Designing a minibinder against a ubiquinone-binding protein

How should a small protein cover a surface where oily side chains lie beside charges of both signs? This site on a ubiquinone-binding protein from Alphaproteobacteria mixes methionines, leucines and aromatic rings with a glutamate, an arginine and a lysine. Burying nonpolar groups is generally favorable, whereas a charge that loses its water needs a new partner.

Target sequence: MTVRQFSEVKELPYPAAALFEIISDVDNYAEFLPWCVASRVQERPDSNTMIADLKIGYGGMTETFASRVFLDRSELTVDTVQESGPFKHLESKWHILDRGENYSIVNFEIAFEFRSVLLESMMGAVFEAAAHKMIAAFEERAAALL

Starting binder, 76 residues: LSDEELDYYFFAFLVALKLEEENEDEDVSVYFEDGVLIVAVGDYVYLIYPDITVEVMPAEEYYRRYRRRFRRRRSQ

Computed backbone of the complex, before any changes:
Amino acid sequence: MTVRQFSEVKELPYPAAALFEIISDVDNYAEFLPWCVASRVQERPDSNTMIADLKIGYGGMTETFASRVFLDRSELTVDTVQESGPFKHLESKWHILDRGENYSIVNFEIAFEFRSVLLESMMGAVFEAAAHKMIAAFEERAAALL
Amino acid sequence: LSDEELDYYFFAFLVALKLEEENEDEDVSVYFEDGVLIVAVGDYVYLIYPDITVEVMPAEEYYRRYRRRFRRRRSQ
């Protein structure tokens, strides 16, 4: 199988800067993201780059995935590339459009290819549901903190 | 897809990831039977149940216990 893609756009009643801080706060992902049992920024090569480990788990099974995260505070983007994990390739982007007074448009895009047919068979058909659940968790986090 | 079903598929995905890491270069098949995700890897079959349990048995034992159902299906 080949590259899969998913995108979603949300209109959210929050300031763009606040949403950016929530999305970029990788150390706290385990507090709210589904299946994320631990999260830690391991390195900060510069002020706009993080290398992070996420321990993903359910039902007593766990696996640690590593990502490189690029922040652009002027454009309000958070770009992620897999360093290690279940994909041959994975890139994602959050892009927050400032629409003024407590109003933002949030765009999420992801493109990926599973590294094997086995992994594709297990998750390929349900990937969009998993992505929607992740996005909903960020929305719920925003509602709780803002 | 319910939250419980999504969690089940995610659990199965983590099991599959572990099996792939432990069984490089093995033939792998996965299929869904009677509400159970079944992974055949090498000489073993892994039954991944919706209650988040995994049963492991030799492939020969699996086919001995359950082969009658699958063979009837295959002959059609």
């Amino acid at each position: 199988m080949t590259v899969r893609q998913f995108s979603e756009v949300k209109e959210l009643p929050y300031p763009a800067a606040a949403l950016f801080e929530i999305i970029s706060d990788v150390d706290n992902y385990a507090e709210f993201l589904p299946w994320c049992v631990a999260s830690r920024v391991q390195e900060r090569p510069d002020s706009n780059t993080m290398i992070a480990d996420l321990k993903i788990g359910y039902g007593g099974m766990t696996e640690t995935f590593a990502s490189r995260v690029f922040l652009d505070r002027s454009e309000l983007t958070v770009d992620t590339v897999q360093e290690s994990g279940p994909f041959k390739h994975l890139e994602s982007k959050w892009h927050i459009l400032d629409r003024g007074e407590n109003y933002s448009i949030v765009n999420f895009e992801i493109a990926f290819e599973f590294r094997s047919v086995l992994l594709e068979s297990m998750m390929g058909a349900v990937f969009e549901a998993a992505a929607h659940k992740m996005i909903a968790a960020f929305e719920e986090r925003a509602a709780a903190l803002l | 897809l319910s939250d419980e079903e999504l969690d089940y598929y995610f659990f199965a995905f983590l099991v599959a990831l572990k099996l792939e890491e432990e069984n490089e270069d093995e033939d792998v098949s996965v299929y869904f039977e009677d509400g159970v995700l079944i992974v055949a890897v090498g000489d073993y079959v892994y039954l991944i149940y919706p209650d988040i349990t995994v049963e492991v048995m030799p492939a020969e034992e699996y086919y001995r216990r359950y082969r009658r159902r699958f063979r009837r299906r295959r002959s059609q």

The binder meets the site mainly through its first helix. Each round makes substitutions in the incumbent, the best design so far. All structures and outcomes here are computed, and none has been checked by experiment.

Round 1. I48S replaces an isoleucine in the binder's third strand that only grazes target M122. In this variant, predicted recognition of the target is poorer than in the incumbent. Serine makes no lasting contact with the target. So little interface is lost that the cost may lie in the binder's own packing, since isoleucine suits a strand better than serine does.

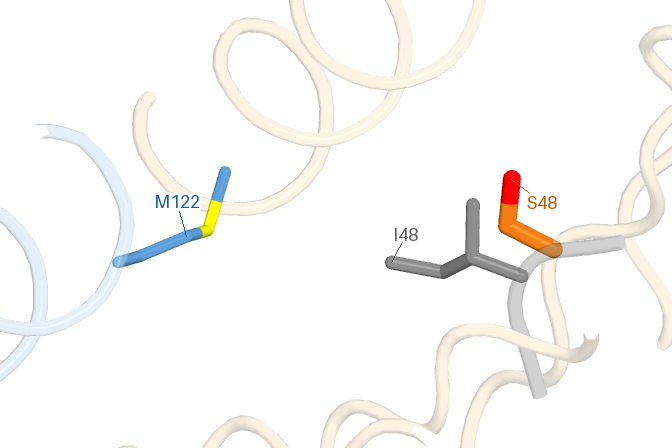
I48S beside target M122, with the old side chain in gray, the new one in orange and the target in blue. Only one of the repeated predictions is pictured each time, with dashes for its possible hydrogen bonds; the discussion ignores those that don't recur across predictions.

Round 2. F13I and E21R both alter the first helix, where F13 nestles among target P86, F114, L119, M122 and M123, and E21 sits near the like-charged target E63. Carrying both, the modelled complex appears as stable as the incumbent, which stays. I13 keeps only target M123, while R21 forms a salt bridge with target E63. The new charge pair may offset the lost packing, though neither substitution is tested alone.

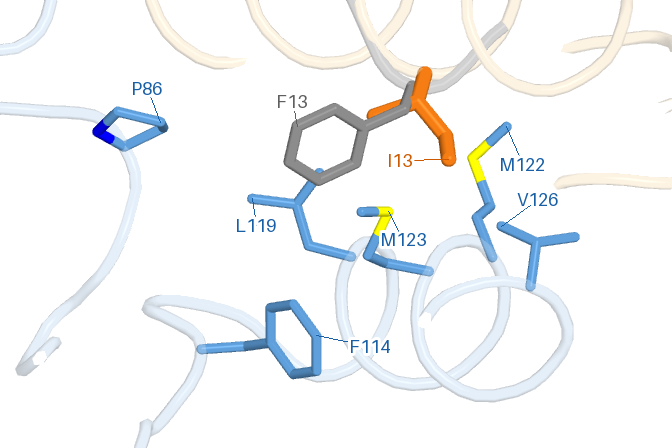
F13I among target P86, F114, L119, M122, M123 and V126.

Round 3. F13K puts lysine in place of the same ring, in the pocket around target F114 and L119. The prediction is that it is highly detrimental to binding. Like isoleucine, lysine retains only target M123, and binder L17 again loses target F65. The likely difference is that lysine brings a charge into nonpolar surroundings, with no new salt bridge elsewhere to compensate.

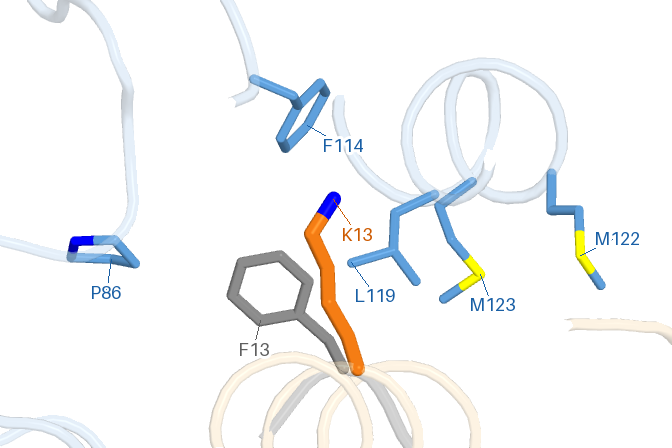
F13K among target P86, F114, L119, M122 and M123.

Round 4. V28S changes a binder loop valine that rests against target L118. Binding is predicted to be tighter, and the variant becomes the incumbent. Serine only brushes that leucine, but binder V39 now reaches it, and binder V30 gains target S121. A smaller, polar loop residue may let the neighboring strands settle closer to the target helix.

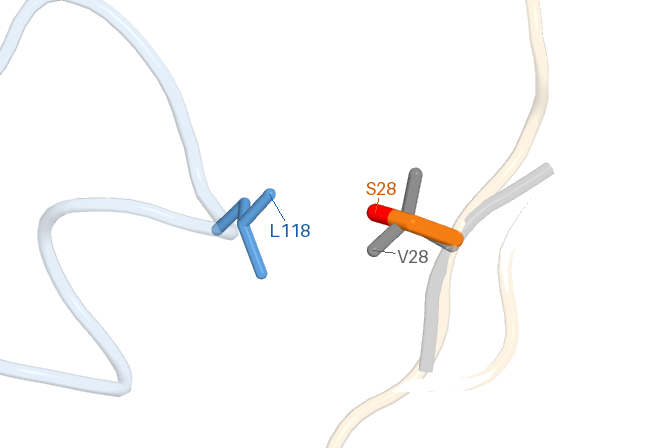
V28S next to target L118.

Round 5. Y8F and E20L fall in the first helix. Y8 has no regular partner, while E20 forms a salt bridge with target R115, hydrogen-bonds to target S116 and touches target L119. The variant shows much poorer predicted binding. F8 remains outside the interface, and L20 lies against target S116, L118 and L119 without either polar bond. Their loss is the likeliest cause, although Y8F may contribute.

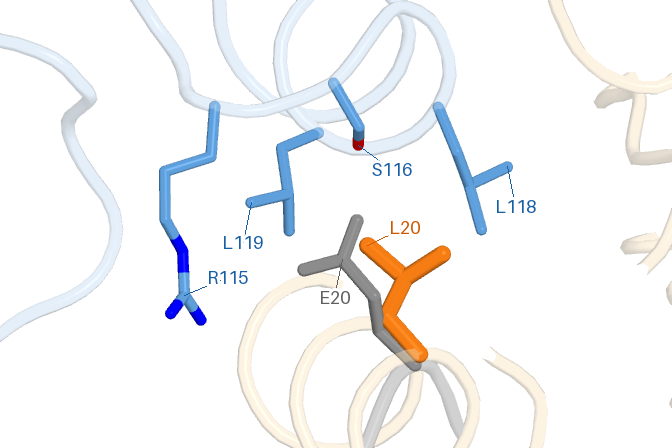
E20L with target R115, S116, L118 and L119.

Round 6. V15A shortens a first-helix side chain that touches target M61. Computed recognition of the target is poorer than in the incumbent. Alanine still meets the methionine and binder K18 gains a hydrogen bond to the backbone of target T62, but binder D7 loses its bond to target Y58. A lone methyl group probably covers the methionine less fully than valine does.

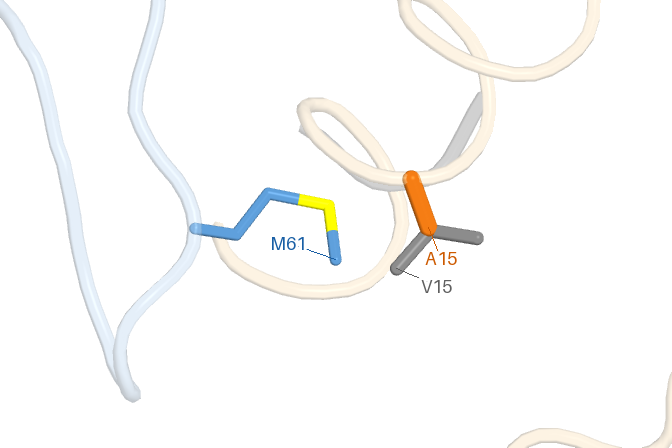
V15A against target M61.

Round 7. L6I and L14N replace two leucines of the first helix. L6 contacts target W35, V126, A129, A130 and K133, and L14 lies across target G57, Y58, M61 and E63. With these substitutions, the modelled complex appears far less stable. I6 loses target V126 and A130, N14 hydrogen-bonds to the backbone of target I56 and M61, and the salt bridge from binder D7 to target K133 disappears. The new bonds may not repay the burial of an amide, but either substitution could be responsible.

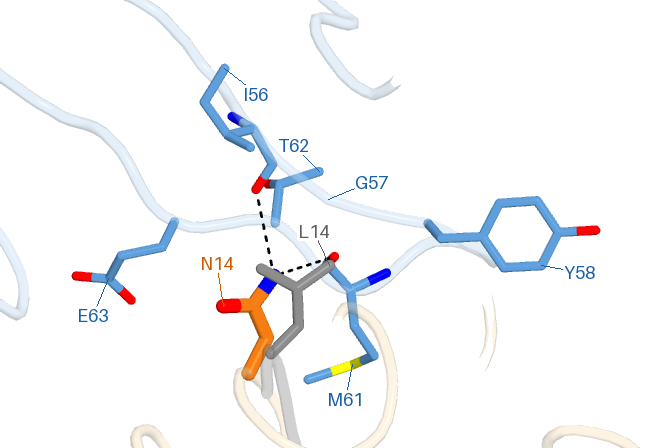
L14N beside target I56, G57, Y58, M61, T62 and E63.

Round 8. E21L removes the binder charge near target E63, and I52R changes a fourth-strand residue touching target Y58 and G59. Together they are expected to be detrimental to binding. L21 merely skims target E63 and R115, while R52 keeps only target Y58. Any relief of repulsion seems insufficient to cover the lost packing, though the two effects cannot be separated.

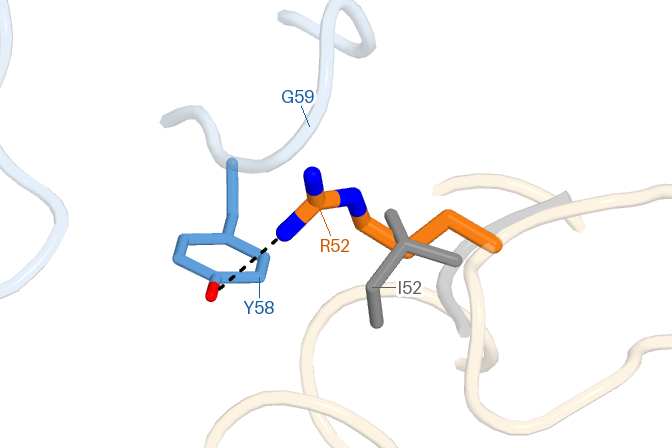
I52R near target Y58 and G59.

Round 9. L1E makes the binder's first residue, which touches target V126, acidic. Predicted binding is indistinguishable from that of the incumbent, so leucine stays. Glutamate keeps the same contact, probably because a residue at the chain's end can offer its carbon atoms to the target while leaving its charge in water.

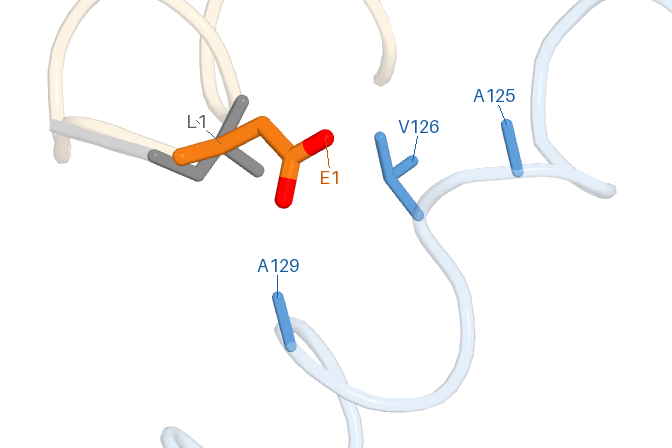
L1E near target A125, V126 and A129.

Round 10. F10N exchanges a first-helix ring, in contact with target W35, I56 and M123, for a small amide. The variant shows essentially unchanged predicted binding and is not kept. N10 still meets target W35 and M123, and binder L14 takes over the contact with target I56. The ring appears dispensable, perhaps because its neighbor can fill in.

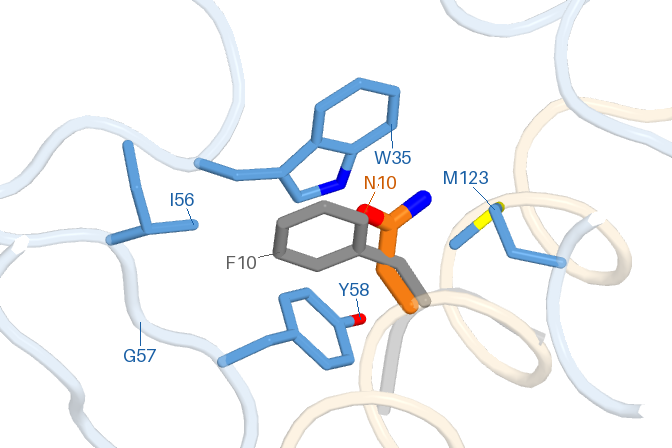
F10N among target W35, I56, G57, Y58 and M123.

Round 11. A16L enlarges a first-helix residue facing target L118 and M122. Modelled recognition of the target is about equal to that of the incumbent, which stays. Leucine adds target L119, but other contacts slip, including binder L6 with target V126 and binder L17 with target F65. The extra bulk may shift the helix enough to cancel the local gain.

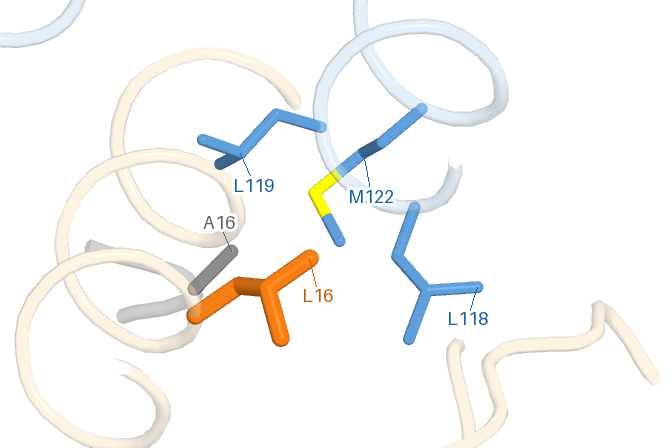
A16L facing target L118, L119 and M122.

Round 12. E20L returns, now with R67P. Binder E20 is the partner of target R115 and S116, whereas R67, in the second helix, makes no sustained target contact. Carrying this pair, the computed complex appears less stable. L20 touches target L118 and L119 but forms no polar bonds. Proline may disturb its helix, yet a second setback involving E20L suggests that the glutamate matters.

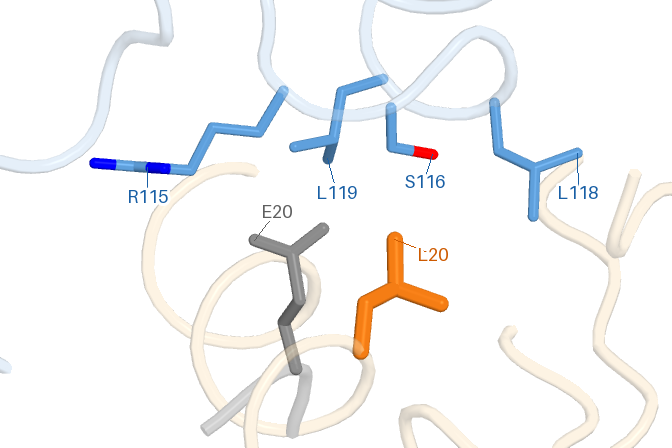
E20L beside target R115, S116, L118 and L119.

Round 13. L14P replaces the binder leucine that spans target G57, Y58, M61 and E63. Relative to the incumbent, it is predicted to be detrimental to binding. Proline reaches only target M61 and T62, and farther along the helix binder L6 loses target V126 and A130. Proline is short and lacks the backbone hydrogen that a helix needs, so both lost packing and distortion are plausible.

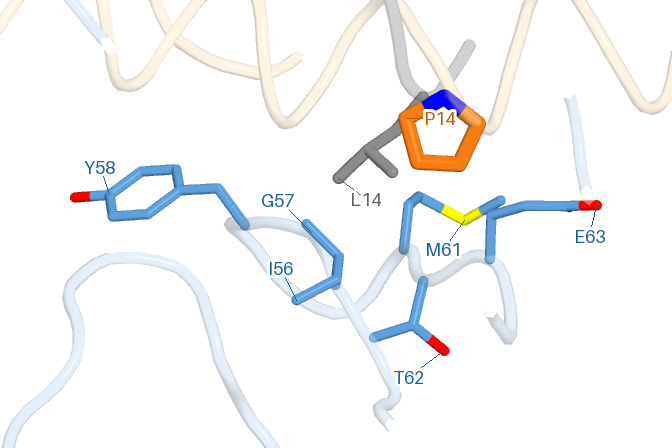
L14P with target I56, G57, Y58, M61, T62 and E63.

Round 14. D7N and K18R alter charged residues of the first helix. D7 hydrogen-bonds to target W35 and Y58 and pairs with target K133, while K18 leans on target M61. Computed binding is about as tight as before, and neither substitution is kept. N7 preserves the hydrogen bonds without the salt bridge, and R18 gains a salt bridge to target E63 and a hydrogen bond to the backbone of target T62. Gain and loss may balance.

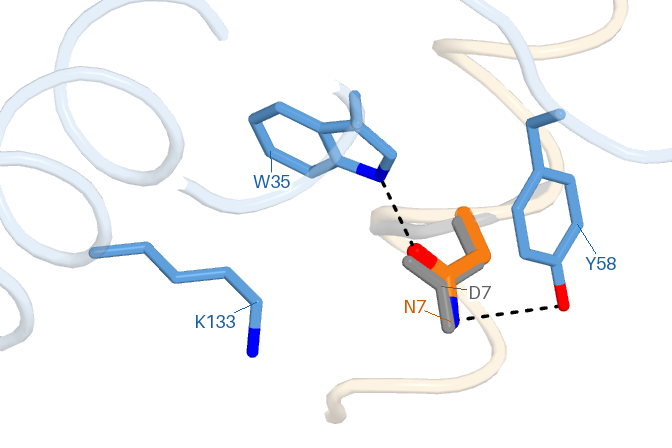
D7N with target W35, Y58 and K133.

Round 15. Y9H and F10I change neighbors in the first helix, where Y9 touches target V126 and F10 touches target W35, I56 and M123. The variant shows better predicted binding and becomes the incumbent. H9 keeps its contact and adds a hydrogen bond to the backbone of target M122. I10 holds target W35 and M123 while binder L14 picks up target I56, although binder D7 loses its salt bridge. The new hydrogen bond and a compact nonpolar neighbor may both help, but the credit belongs to the pair.

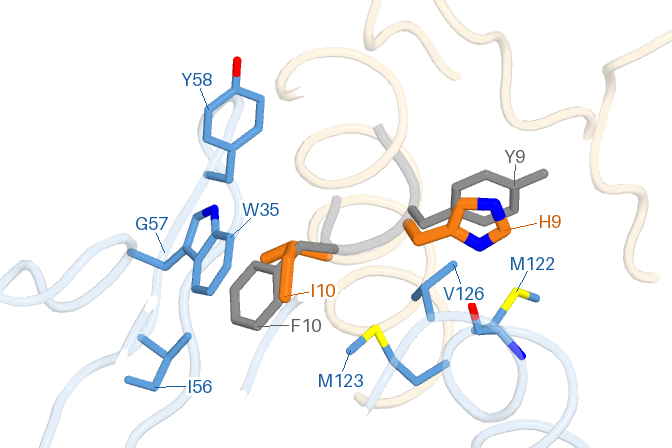
Y9H and F10I among target W35, I56, G57, Y58, M122, M123 and V126.

Round 16. F11I replaces the first-helix ring lying over target Y58, G59 and M61. In this variant, predicted recognition of the target is far poorer. Isoleucine touches the same residues, but binder L14 loses target Y58 and binder A16 loses target M122. A flat ring probably fits over the glycine and its neighbors in a way that a branched side chain cannot.

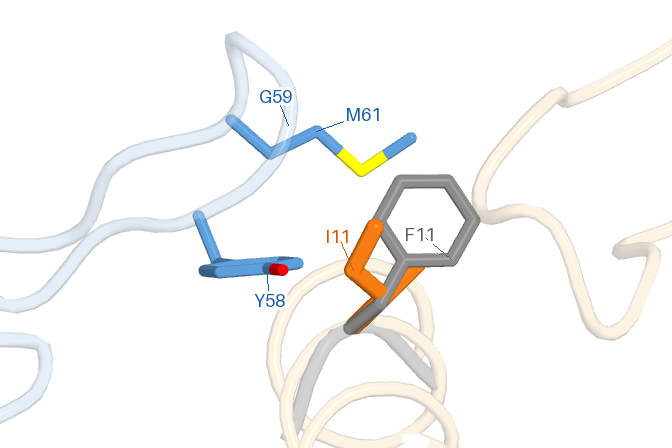
F11I over target Y58, G59 and M61.

Round 17. S29G changes a first-strand residue with no persistent target contact, and I52P a fourth-strand residue that now touches only target Y58. With both, the modelled complex appears as stable as the incumbent, which stays. P52 retains that contact, though binder D7 loses its hydrogen bond to the same tyrosine. Proline's ring may supply what little nonpolar surface this position needs.

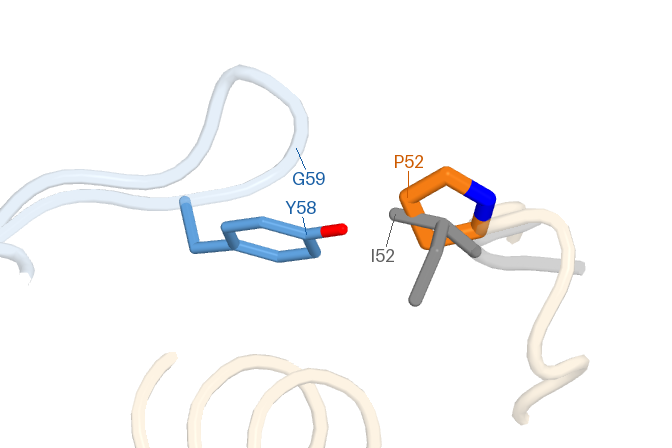
I52P near target Y58 and G59.

Round 18. A12F puts a large ring in place of a first-helix alanine touching target M122. It is expected to be strongly detrimental to binding. F12 finds no additional partner, binder A16 loses target M122, and target Y58 loses both its contact with binder L14 and its hydrogen bond to binder D7. The ring probably crowds a tight space and displaces the helix.

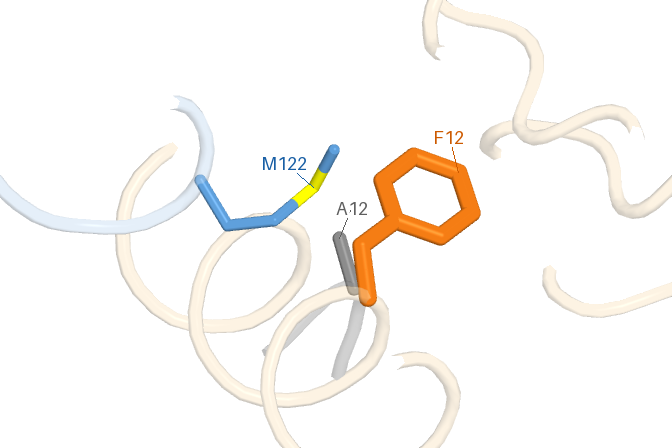
A12F against target M122.

The best design overall carries Y9H, F10I and V28S. It is predicted to bind better than the starting design, and its interface is modelled with confidence.

Final sequence: LSDEELDYHIFAFLVALKLEEENEDEDSSVYFEDGVLIVAVGDYVYLIYPDITVEVMPAEEYYRRYRRRFRRRRSQ

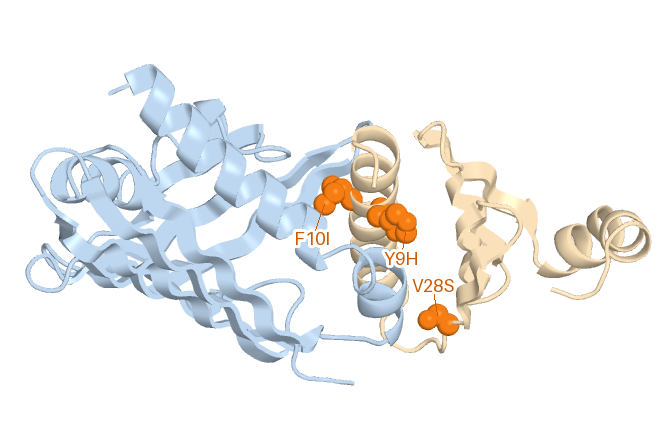
The final complex, with the target in pale blue, the binder in pale orange and the side chains of Y9H, F10I and V28S as orange spheres.

The predictions favor a binder helix with a closely fitted nonpolar face. On one side, that means an aromatic F11 over target Y58, G59 and M61, supported by L14 and V15. On the other, it means a small A12 against target M122 and a hydrophobic residue at 13 in the pocket around target F114. Binder L6 and L17 extend this face, though neither is tested alone. Histidine at 9, bonded to the target backbone, is favored together with isoleucine at 10.

Around that face, the predictions favor keeping binder E20 for target R115 and S116, and they accept aspartate at 7, or asparagine when accompanied by K18R. Away from the helix, they prefer serine at 28 and isoleucine at 48. Binder positions 1, 10 and 16 allow some variety. The changes to avoid are a lysine at 13, bulk at 12, loss of the ring at 11, a smaller side chain at 15, proline at 14, and probably a polar residue at 14 or a nonpolar one at 20.